# Substitutions in an antibody Fv against a 2Fe-2S iron-sulfur cluster-binding protein

The target is a 2Fe-2S iron-sulfur cluster-binding protein from unclassified Microbulbifer; the binder is an antibody Fv with a heavy chain (HC) and a light chain (LC), each numbered sequentially as shown.

Target sequence: MEIQVKTREGESQSIEVESGSNLMQVLSEDFDVAGTCGGSASCGTCHIYLNATWTQILGEQTEDESYMLEALADMVEVRPGSRLACQITLCEEHCGLQLELAPEV

Starting design, the first incumbent: VH: QVQLQQSGAELVRPGTSVKVSCKASGYTSDKYFMQWIKQRPGQGLEWIGVIYFFSGKSDYNANFKGKATLTADKSSSIVYMQLSSLTSDDSAVYFCARPKDQIESYLDYWGQGTTLTVSS VL: DVVMTQTPLSLPVSLGDQASISCSSSQSEDEYLLFPDYHWYLQKPGQSPKLLIYKVSNRASGVPDRFSGSGSGTYFTLKISRVEAEDLGVYFCSQSDSYRNTFGGGTKLEIK

Computed backbone of the complex, before any changes:
């Protein structure tokens, strides 16, 4: 399946991904996403932006994700479409996912 | 070749509901987005919302939340739009439309339109 | 919110004239666009809209080269070098972002 990533430099790139993959792991392979916390929603290095459509399709933030994003708001812009990629497991319904990497913290 | 065939014209009373269908044919993937567009007589185009056919998940223009409900039937390759609590403001032509490329949002394919007339 | 403002609303022409239609976009501060793109559609009387130009300047399949699109930032123009009878109808610009579309109010291209 294919997803689109807008880099921190503003460039768009499509990548092929497998259903069942963790989005942070996918992003760490091809982009500058550190994944420091190992997927525990505790460090914010996998912060991404979604638009309104993909926010609705991907569903609600986890409780830990919400707390971490609230903490990040002092350091980077947090939007209604902010997510932590480590909290997203890709599946077939995510084909065509569009996201932007948030600034590093 | 992709074709979008919509259900026929509807003449209904205020306060009722109506369900409009859009059948996609000639497409080999069920991983596509279908958008719905309203056009009142002599007026412009208004985006209603989108449904991802594969999952049935949808997103709506705020003006249509509570008015429109999008659903998908995978067995028949049909997307439905239900309009509730109909008023004369809902009288319009309704189009289903979709991109050729599932990662794009511009609308290559359009249904023929379904005319809805709400009158007492 | 995204608003597409299209001018003129009505454009009377003689066959063979050049025609130019403009569109601008604006958005509220709380609207976050990721992959915004800009397009043009033609709706002939009694028909569904048809894609003419996608991503500012790319002609859709089967669209004659007398149609050209240009623009940057928030301002976009559709030009028809020599209007033919089959070009008459209502032209809509649109902005798309992730399966959402916002349309301009339309420009009716009609014979003087």
């Amino acid at each position: 399946m294919e997803i689109q990533v807008k880099t921190r430099e503003g460039e768009s790139q499509s990548i092929e991904v497998e259903s069942g993959s963790n989005l942070m792991q996918v992003l760490s392979e091809d982009f500058d996403v550190a994944g420091t916390c190992g997927g525990s929603a505790s460090c914010g290095t996998c912060h991404i932006y979604l638009n309104a459509t993909w926010t609705q399709i991907l569903g609600e933030q986890t409780e830990d994700e919400s707390y971490m994003l609230e903490a990040l708001a002092d350091m980077v812009e947090v939007r209604p479409g902010s997510r932590l990629a480590c909290q997203i497991t890709l599946c077939e319904e995510h084909c065509g996912l569009q996201l932007e990497l948030a600034p590093e913290v | 070749q992709v074709q979008l065939q919509q259900s026929g014209a509807e003449l209904v009373r205020p306060g009722t509901s109506v369900k409009v269908s859009c059948k996609a044919s000639g497409y080999t993937s069920d991983k596509y987005f279908m958008q719905w567009i309203k056009q009142r007589p002599g007026q412009g185009l208004e985006w209603i919302g989108v449904i991802y056919f594969f999952s049935g998940k949808s997103d709506y223009n705020a003006n249509f939340k509570g008015k429109a409900t999008l659903t998908a039937d995978k067995s028949s390759s049909i997307v439905y739009m239900q309009l509730s609590s109909l008023t004369s403001d809902d009288s319009a032509v309704y189009f289903c439309a979709r991109p050729k490329d599932q990662i794009e949002s511009y609308l290559d394919y359009w249904g023929q339109g379904t005319t809805l007339t709400v009158s007492s | 919110d995204v608003v597409m403002t299209q001018t003129p609303l009505s454009l009377p022409v003689s066959l063979g004239d050049q025609a130019s239609i403009s569109c601008s976009s604006s958005q509220s501060e709380d609207e976050y666009l990721l992959f915004p793109d800009y397009h043009w559609y033609l709706q002939k009387p009694g028909q569904s809209p048809k894609l003419l130009i996608y991503k500012v300047s790319n002609r859709a399949s089967g669209v004659p080269d007398r149609f050209s699109g240009s623009g940057s930032g928030t301002y976009f123009t559709l030009k028809i070098s020599r209007v033919e009878a089959e070009d008459l109808g209502v032209y809509f610009c649109s902005q798309s972002d992730s399966y959402r579309n916002t349309f301009g109010g339309g420009t009716k291209l009609e014979i003087k």

No binding has been measured for this account: every structure, contact and effect on affinity in it is a computed prediction.

## HC K57D with LC F35Y

The first mutant combines HC K57D in CDR-H2 with LC F35Y in CDR-L1. It is expected to reduce affinity sharply, so the incumbent stays. HC K57 forms a salt bridge with target E93, and its side chain hydrogen-bonds to the backbone of target I57. LC F35 lies against target Q4, K6 and Q98. The mutant's pose is too uncertain to show what replaces these contacts. Aspartate probably suits the first site poorly, since it puts a negative charge near acidic E93, but the share of each substitution is unknown.

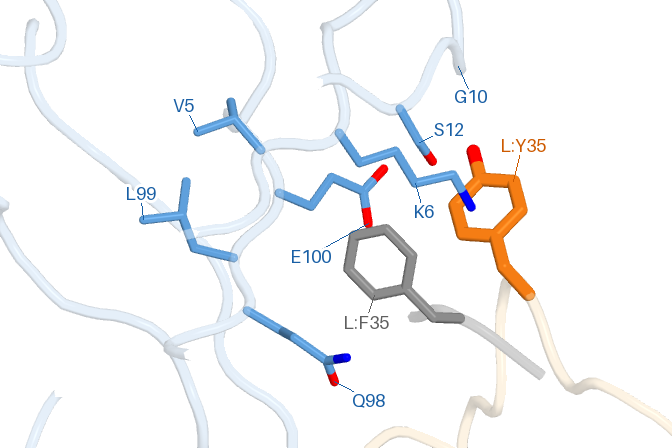
LC F35Y laid onto the earlier design's pose, near target K6, Q98 and L99, with the old side chain gray, the new one orange and the target's residues blue. The close-ups each come from a single predicted structure, whose polar contacts are dashed; the text follows the consensus of the predictions, so the two can differ.

## HC I103D with LC F35V

Here HC I103D in CDR-H3 joins LC F35V. A large loss of affinity is predicted, and the incumbent is unchanged. HC I103 packs against target Q4 and hydrogen-bonds through its backbone to Q98, a residue that LC F35 also covers. No reliable arrangement is predicted for either new side chain. A likely factor is the loss of nonpolar surface: aspartate is charged, and valine is smaller than phenylalanine and has no ring.

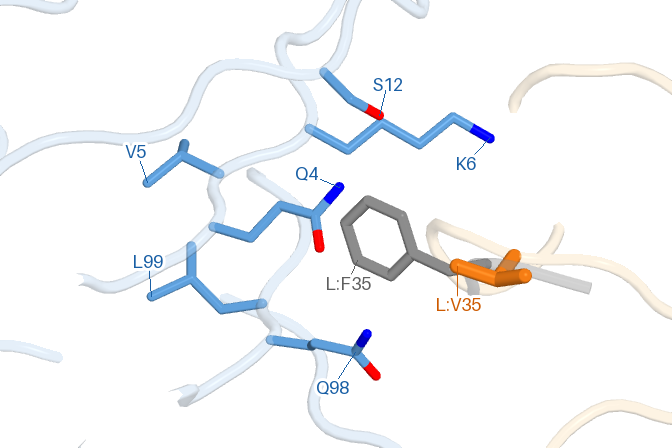
LC F35V near target Q4, K6 and Q98.

## HC D59Y with LC Y32E

This mutant has HC D59Y in CDR-H2 and LC Y32E in CDR-L1. It is expected to reduce affinity by a wide margin and is not carried forward. In the incumbent, HC D59 hydrogen-bonds to target T53 and touches Q56, while LC Y32 rests on R79 and P80. The new contacts cannot be read with confidence. Tyrosine is much bulkier than aspartate, which may disturb the first site. Glutamate could in principle attract R79, yet no such benefit is evident.

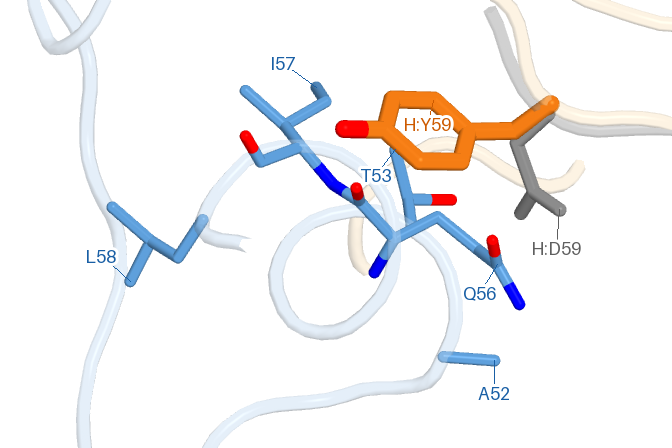
HC D59Y laid onto the earlier design's pose, near target T53, Q56 and I57.

## HC Y52N with LC S98G

HC Y52N in CDR-H2 is paired with LC S98G in CDR-L3. The mutant is expected to enhance affinity and becomes the incumbent, so both substitutions are carried forward. The HC Y52 side chain bonds to the backbone of target E92 and packs on E93; N52 bonds instead to the backbone of E93. LC S98 hydrogen-bonds to N51, Q98 and T53, whereas G98 makes only light contact with N51 and Q98. LC R100 now reaches A52, but HC K31 loses its salt bridge with E92. On balance, the contacts do not explain the gain.

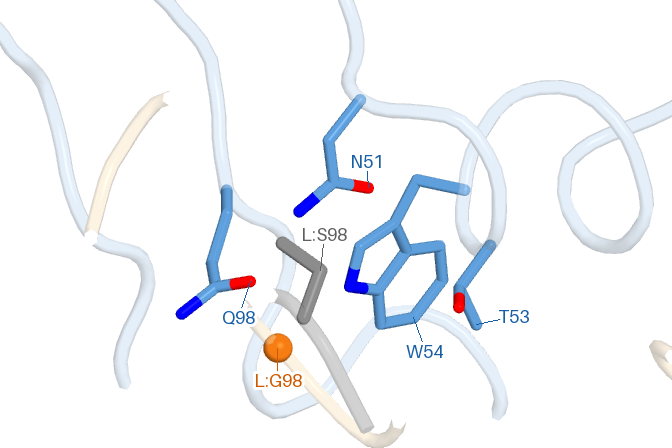
LC S98G near target N51, T53 and Q98.

## HC F33N with LC L34F

The next mutant joins HC F33N in CDR-H1 to LC L34F in CDR-L1. Affinity is expected to fall steeply, and the incumbent is retained. HC F33 packs on target W54 and I57. LC L34 sits among Y49, L50, N51, L99 and E100, with a backbone hydrogen bond to K6. How the replacements sit is not confidently predicted. Polar asparagine is probably a poor match for the W54 and I57 surface, and the larger phenylalanine may not fit where leucine does.

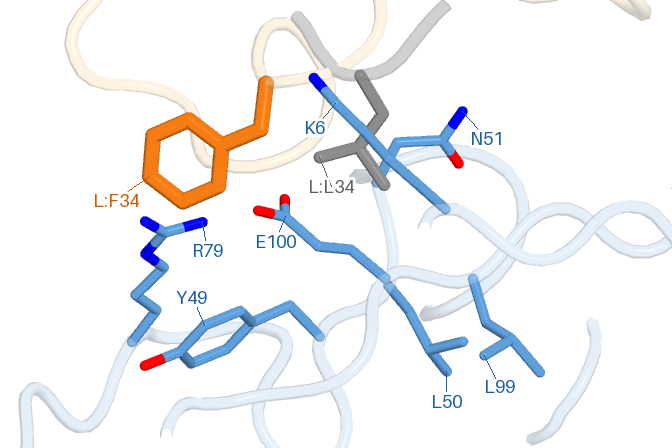
LC L34F near target K6, L50, N51 and L99.

## LC L34Y with LC F35L

Two neighbors in CDR-L1 change together: LC L34Y and LC F35L. The pair is expected to reduce affinity greatly, leaving the incumbent in place. L34 fills the space beside target L50 and L99, and F35 covers Q4, K6 and Q98. The model offers no dependable pose for the new pair. Tyrosine adds bulk and polarity at 34, while leucine at 35 stays nonpolar but gives up the aromatic ring; either change, or both, may be to blame.

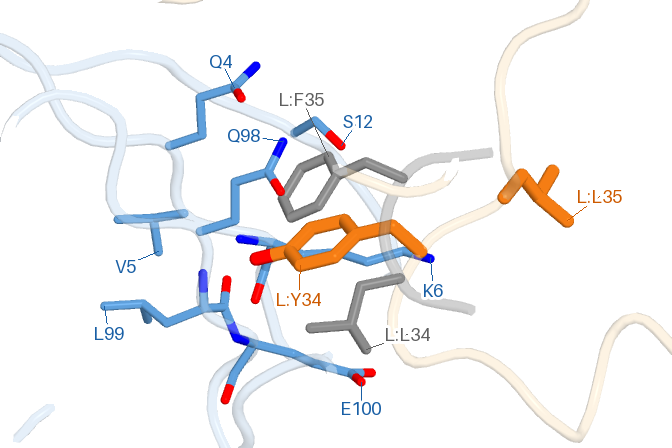
LC L34Y and LC F35L laid onto the earlier design's pose, near target Q4, K6, Q98 and L99.

## HC S58T with LC Y99G

This mutant carries HC S58T in CDR-H2 and LC Y99G in CDR-L3. It is expected to enhance affinity, and it replaces the incumbent with both substitutions. HC S58 lightly touches target Q56, and T58 adds slight contact with I57. LC Y99 packs on T53 and W54; G99 gives up that aromatic packing but forms a backbone hydrogen bond to T53. Nearby LC D97 now hydrogen-bonds to N51. These new polar contacts may offset the lost ring, though the two substitutions are not separated.

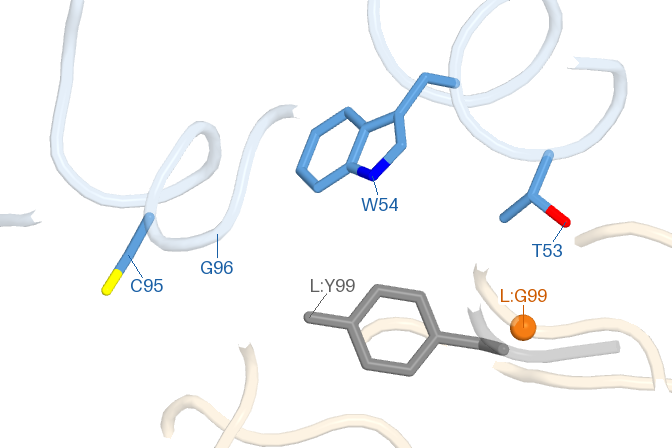
LC Y99G near target T53 and W54.

## HC I103Q with LC D97N

HC I103Q in CDR-H3 is tested with LC D97N in CDR-L3. A severe drop in affinity is predicted, so the incumbent remains. HC I103 packs on target Q4, and LC D97 both touches and hydrogen-bonds to N51. Neither replacement is placed reliably. Glutamine puts a polar side chain where a nonpolar one sat, and asparagine removes the negative charge of D97 at similar size. The loss cannot be divided between them.

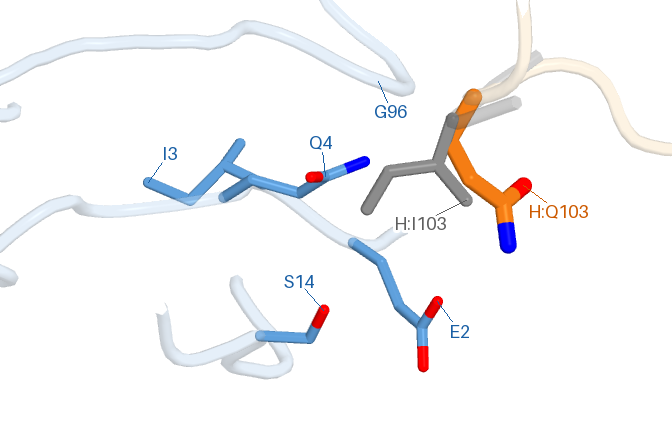
HC I103Q near target E2, Q4 and G96.

## HC F33Y with HC S55G

Both changes are in the heavy chain: F33Y in CDR-H1 and S55G in CDR-H2. Together they are expected to reduce affinity, though less drastically than the other losing mutants so far, and the incumbent holds. Y33 keeps the contacts of F33 with target W54 and I57. S55 packs on E93, while G55 scarcely meets it. The missing side chain at 55 may therefore contribute, but a cost from the added hydroxyl at 33 cannot be excluded.

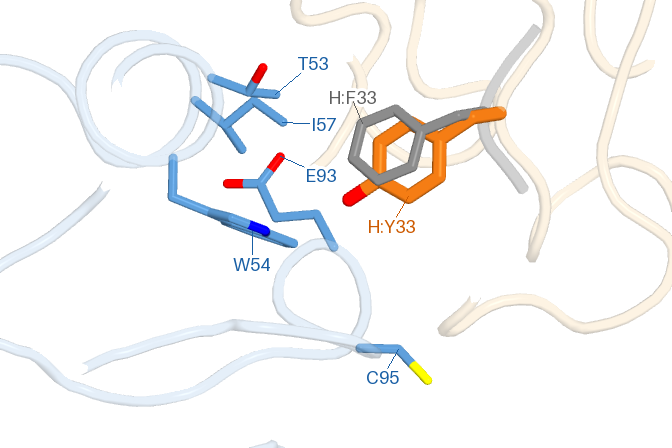
HC F33Y near target W54 and I57.

## HC D59T with LC F35M

HC D59T in CDR-H2 accompanies LC F35M in CDR-L1. Affinity is expected to drop sharply, and neither substitution is kept. HC D59 hydrogen-bonds to target T53 and packs on T53 and Q56; LC F35 covers Q4, V5, K6 and Q98. The replacement contacts remain unresolved. Threonine can still hydrogen-bond but lacks aspartate's charge, and methionine is nonpolar but not aromatic, so loss of either feature may matter.

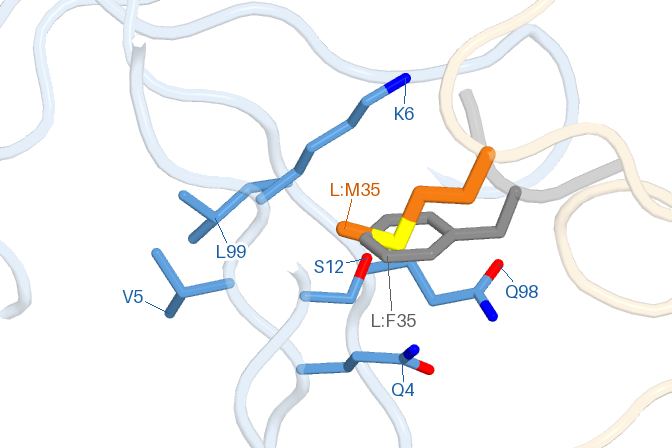
LC F35M near target Q4, V5, K6 and Q98.

## HC D59Y with HC I103K

HC D59Y returns, now with HC I103K in CDR-H3. The mutant is expected to reduce affinity heavily, and the incumbent stands. Here the pose can be read. Y59 packs on target A52, T53 and Q56 but loses the hydrogen bond to T53. K103 exchanges its packing on Q4 for a salt bridge with E2. In the light chain, D97 no longer packs on N51, nor R100 on A52. The new salt bridge evidently does not make up for these losses.

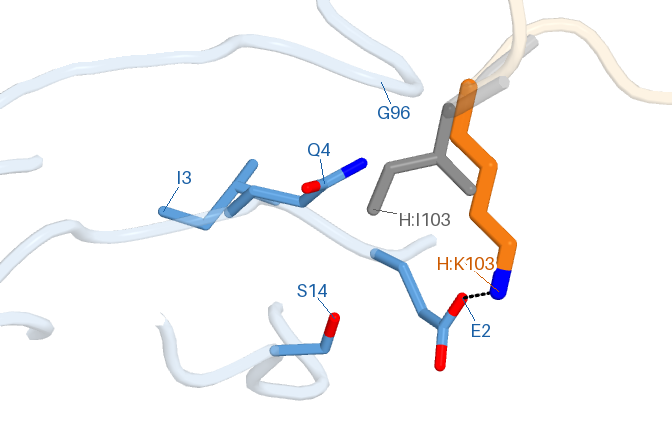
HC I103K near target E2 and Q4.

## HC T58V with LC G98L

HC T58V in CDR-H2 is combined with LC G98L in CDR-L3. The expected effect is a strong reduction in affinity, and the incumbent is kept. V58 retains the faint contacts of T58 with target Q56 and I57. L98 packs on W54 and Q98, but its backbone hydrogen bond moves from Q98 to T53, and G99 loses its own bond to T53. Leucine's bulk may displace this tight stretch of loop, despite the added packing.

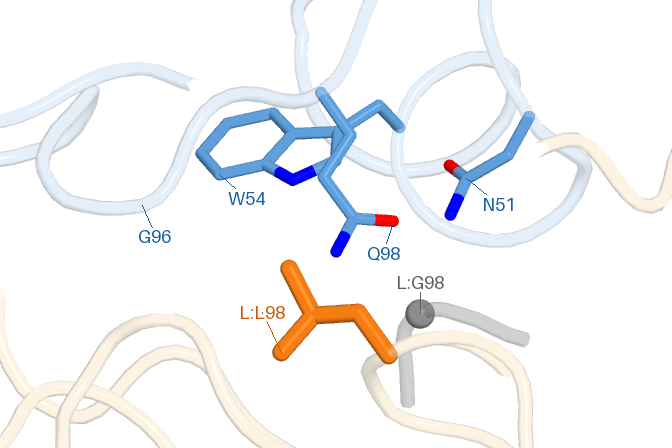
LC G98L near target N51, W54 and Q98.

## LC F35R with LC R100P

LC F35R in CDR-L1 and LC R100P in CDR-L3 make up this mutant. It is expected to reduce affinity severely and is set aside. F35 packs on target Q4, V5, K6 and Q98, and R100 on A52. The new side chains have no trustworthy placement. Arginine brings a positive charge close to K6, a plausible source of repulsion, but the effect of proline at 100 is not isolated.

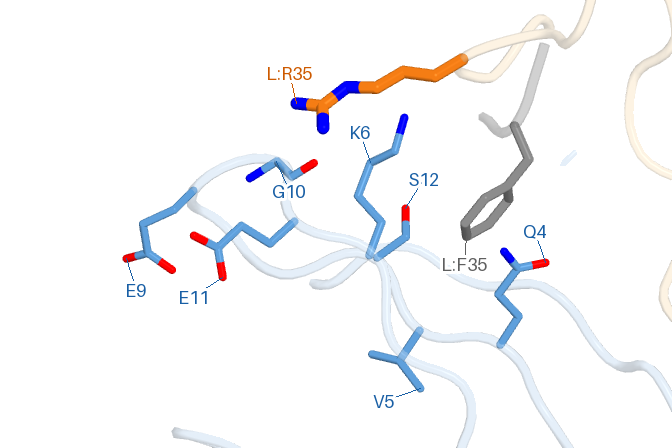
LC F35R laid onto the earlier design's pose, near target Q4, K6, E9 and E11.

## HC V50L with HC F54Y

Two CDR-H2 substitutions, HC V50L and HC F54Y, are made together. They are expected to enhance affinity, and both pass into the new incumbent. L50 adds a slight touch on target I57 to the one V50 has on T53. Y54 keeps the packing of F54 on E92 and E93. HC F33 gains contact with T53 as D59 loses its packing there. Such small shifts do not clearly account for the improvement.

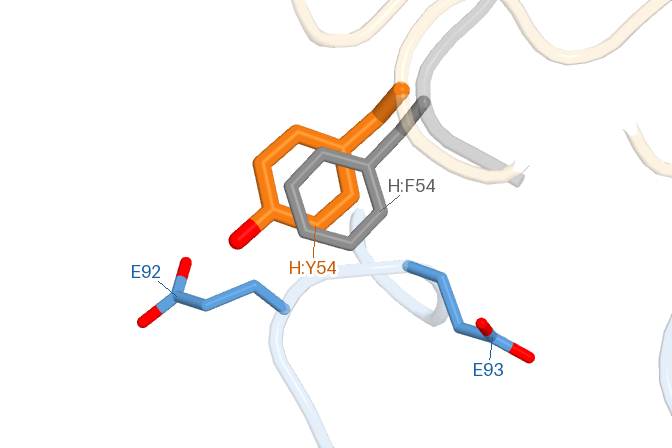
HC F54Y near target E92 and E93.

## HC Q102N with HC I103L

HC Q102N and HC I103L are adjacent in CDR-H3. The mutant is expected to leave affinity about the same, and the incumbent is not replaced. Q102 packs on target C95, which the shorter N102 only grazes. L103 keeps the contacts of I103 with E2 and Q4 and adds G96. Leucine and isoleucine are similar in size and both nonpolar, which fits the small effect.

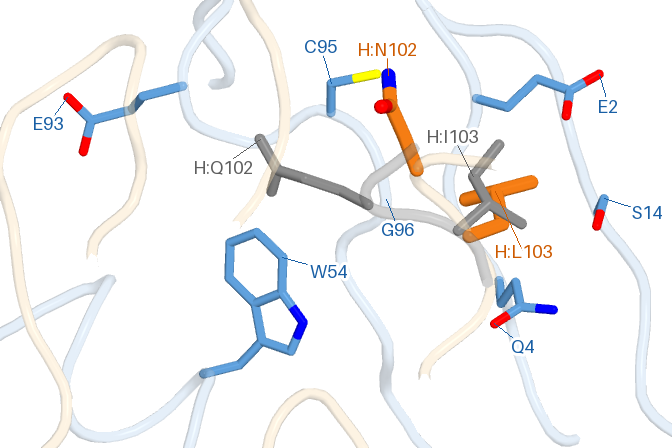
HC Q102N and HC I103L near target E2, Q4, C95 and G96.

## Final design

The overall best is the incumbent carrying HC V50L, Y52N, F54Y and S58T with LC S98G and Y99G. It is expected to bind far more strongly than the starting design, and its interface is predicted with confidence.

Final design: VH: QVQLQQSGAELVRPGTSVKVSCKASGYTSDKYFMQWIKQRPGQGLEWIGLINFYSGKTDYNANFKGKATLTADKSSSIVYMQLSSLTSDDSAVYFCARPKDQIESYLDYWGQGTTLTVSS VL: DVVMTQTPLSLPVSLGDQASISCSSSQSEDEYLLFPDYHWYLQKPGQSPKLLIYKVSNRASGVPDRFSGSGSGTYFTLKISRVEAEDLGVYFCSQSDGGRNTFGGGTKLEIK

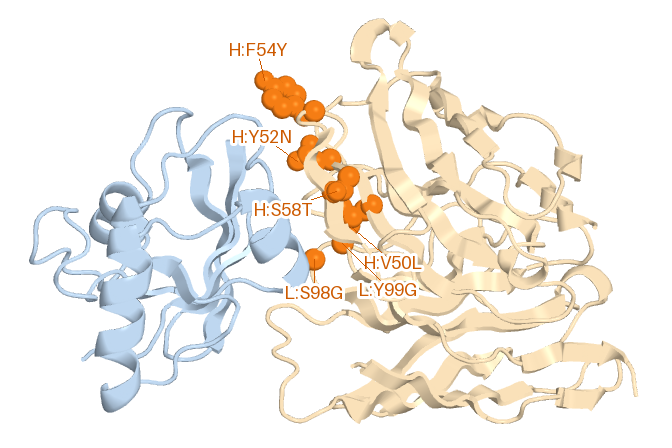
The whole final complex, with the target pale blue, the binder pale orange and the side chains that differ from the start shown as orange spheres.

## What this target wants from a binder

The predictions favor a nonpolar core flanked by charged and polar contacts. At LC 35, beside target Q4, K6 and Q98, phenylalanine is preferred: tyrosine, valine, leucine, methionine and arginine all appear in strongly weakened mutants, though always with a second substitution. LC 34 favors leucine over larger aromatics, with the same doubt. HC 103 favors a branched nonpolar side chain; leucine is tolerated, while aspartate, glutamine and lysine accompany large losses. HC 33 favors phenylalanine against W54 and I57.

Around acidic E92 and E93, the final design uses HC K31 and K57 for salt bridges, and Y54 and N52 for packing and hydrogen bonding. Aspartate at HC 57 looks unwise. HC D59, facing T53 and Q56, is best kept, as both tyrosine and threonine coincide with steep losses.

In CDR-L3, glycines at LC 98 and 99 suit the region near T53 and Q98, and leucine at 98 is best avoided. The benefit of each glycine, like that of the HC 50, 52, 54 and 58 substitutions, remains unseparated from its partner.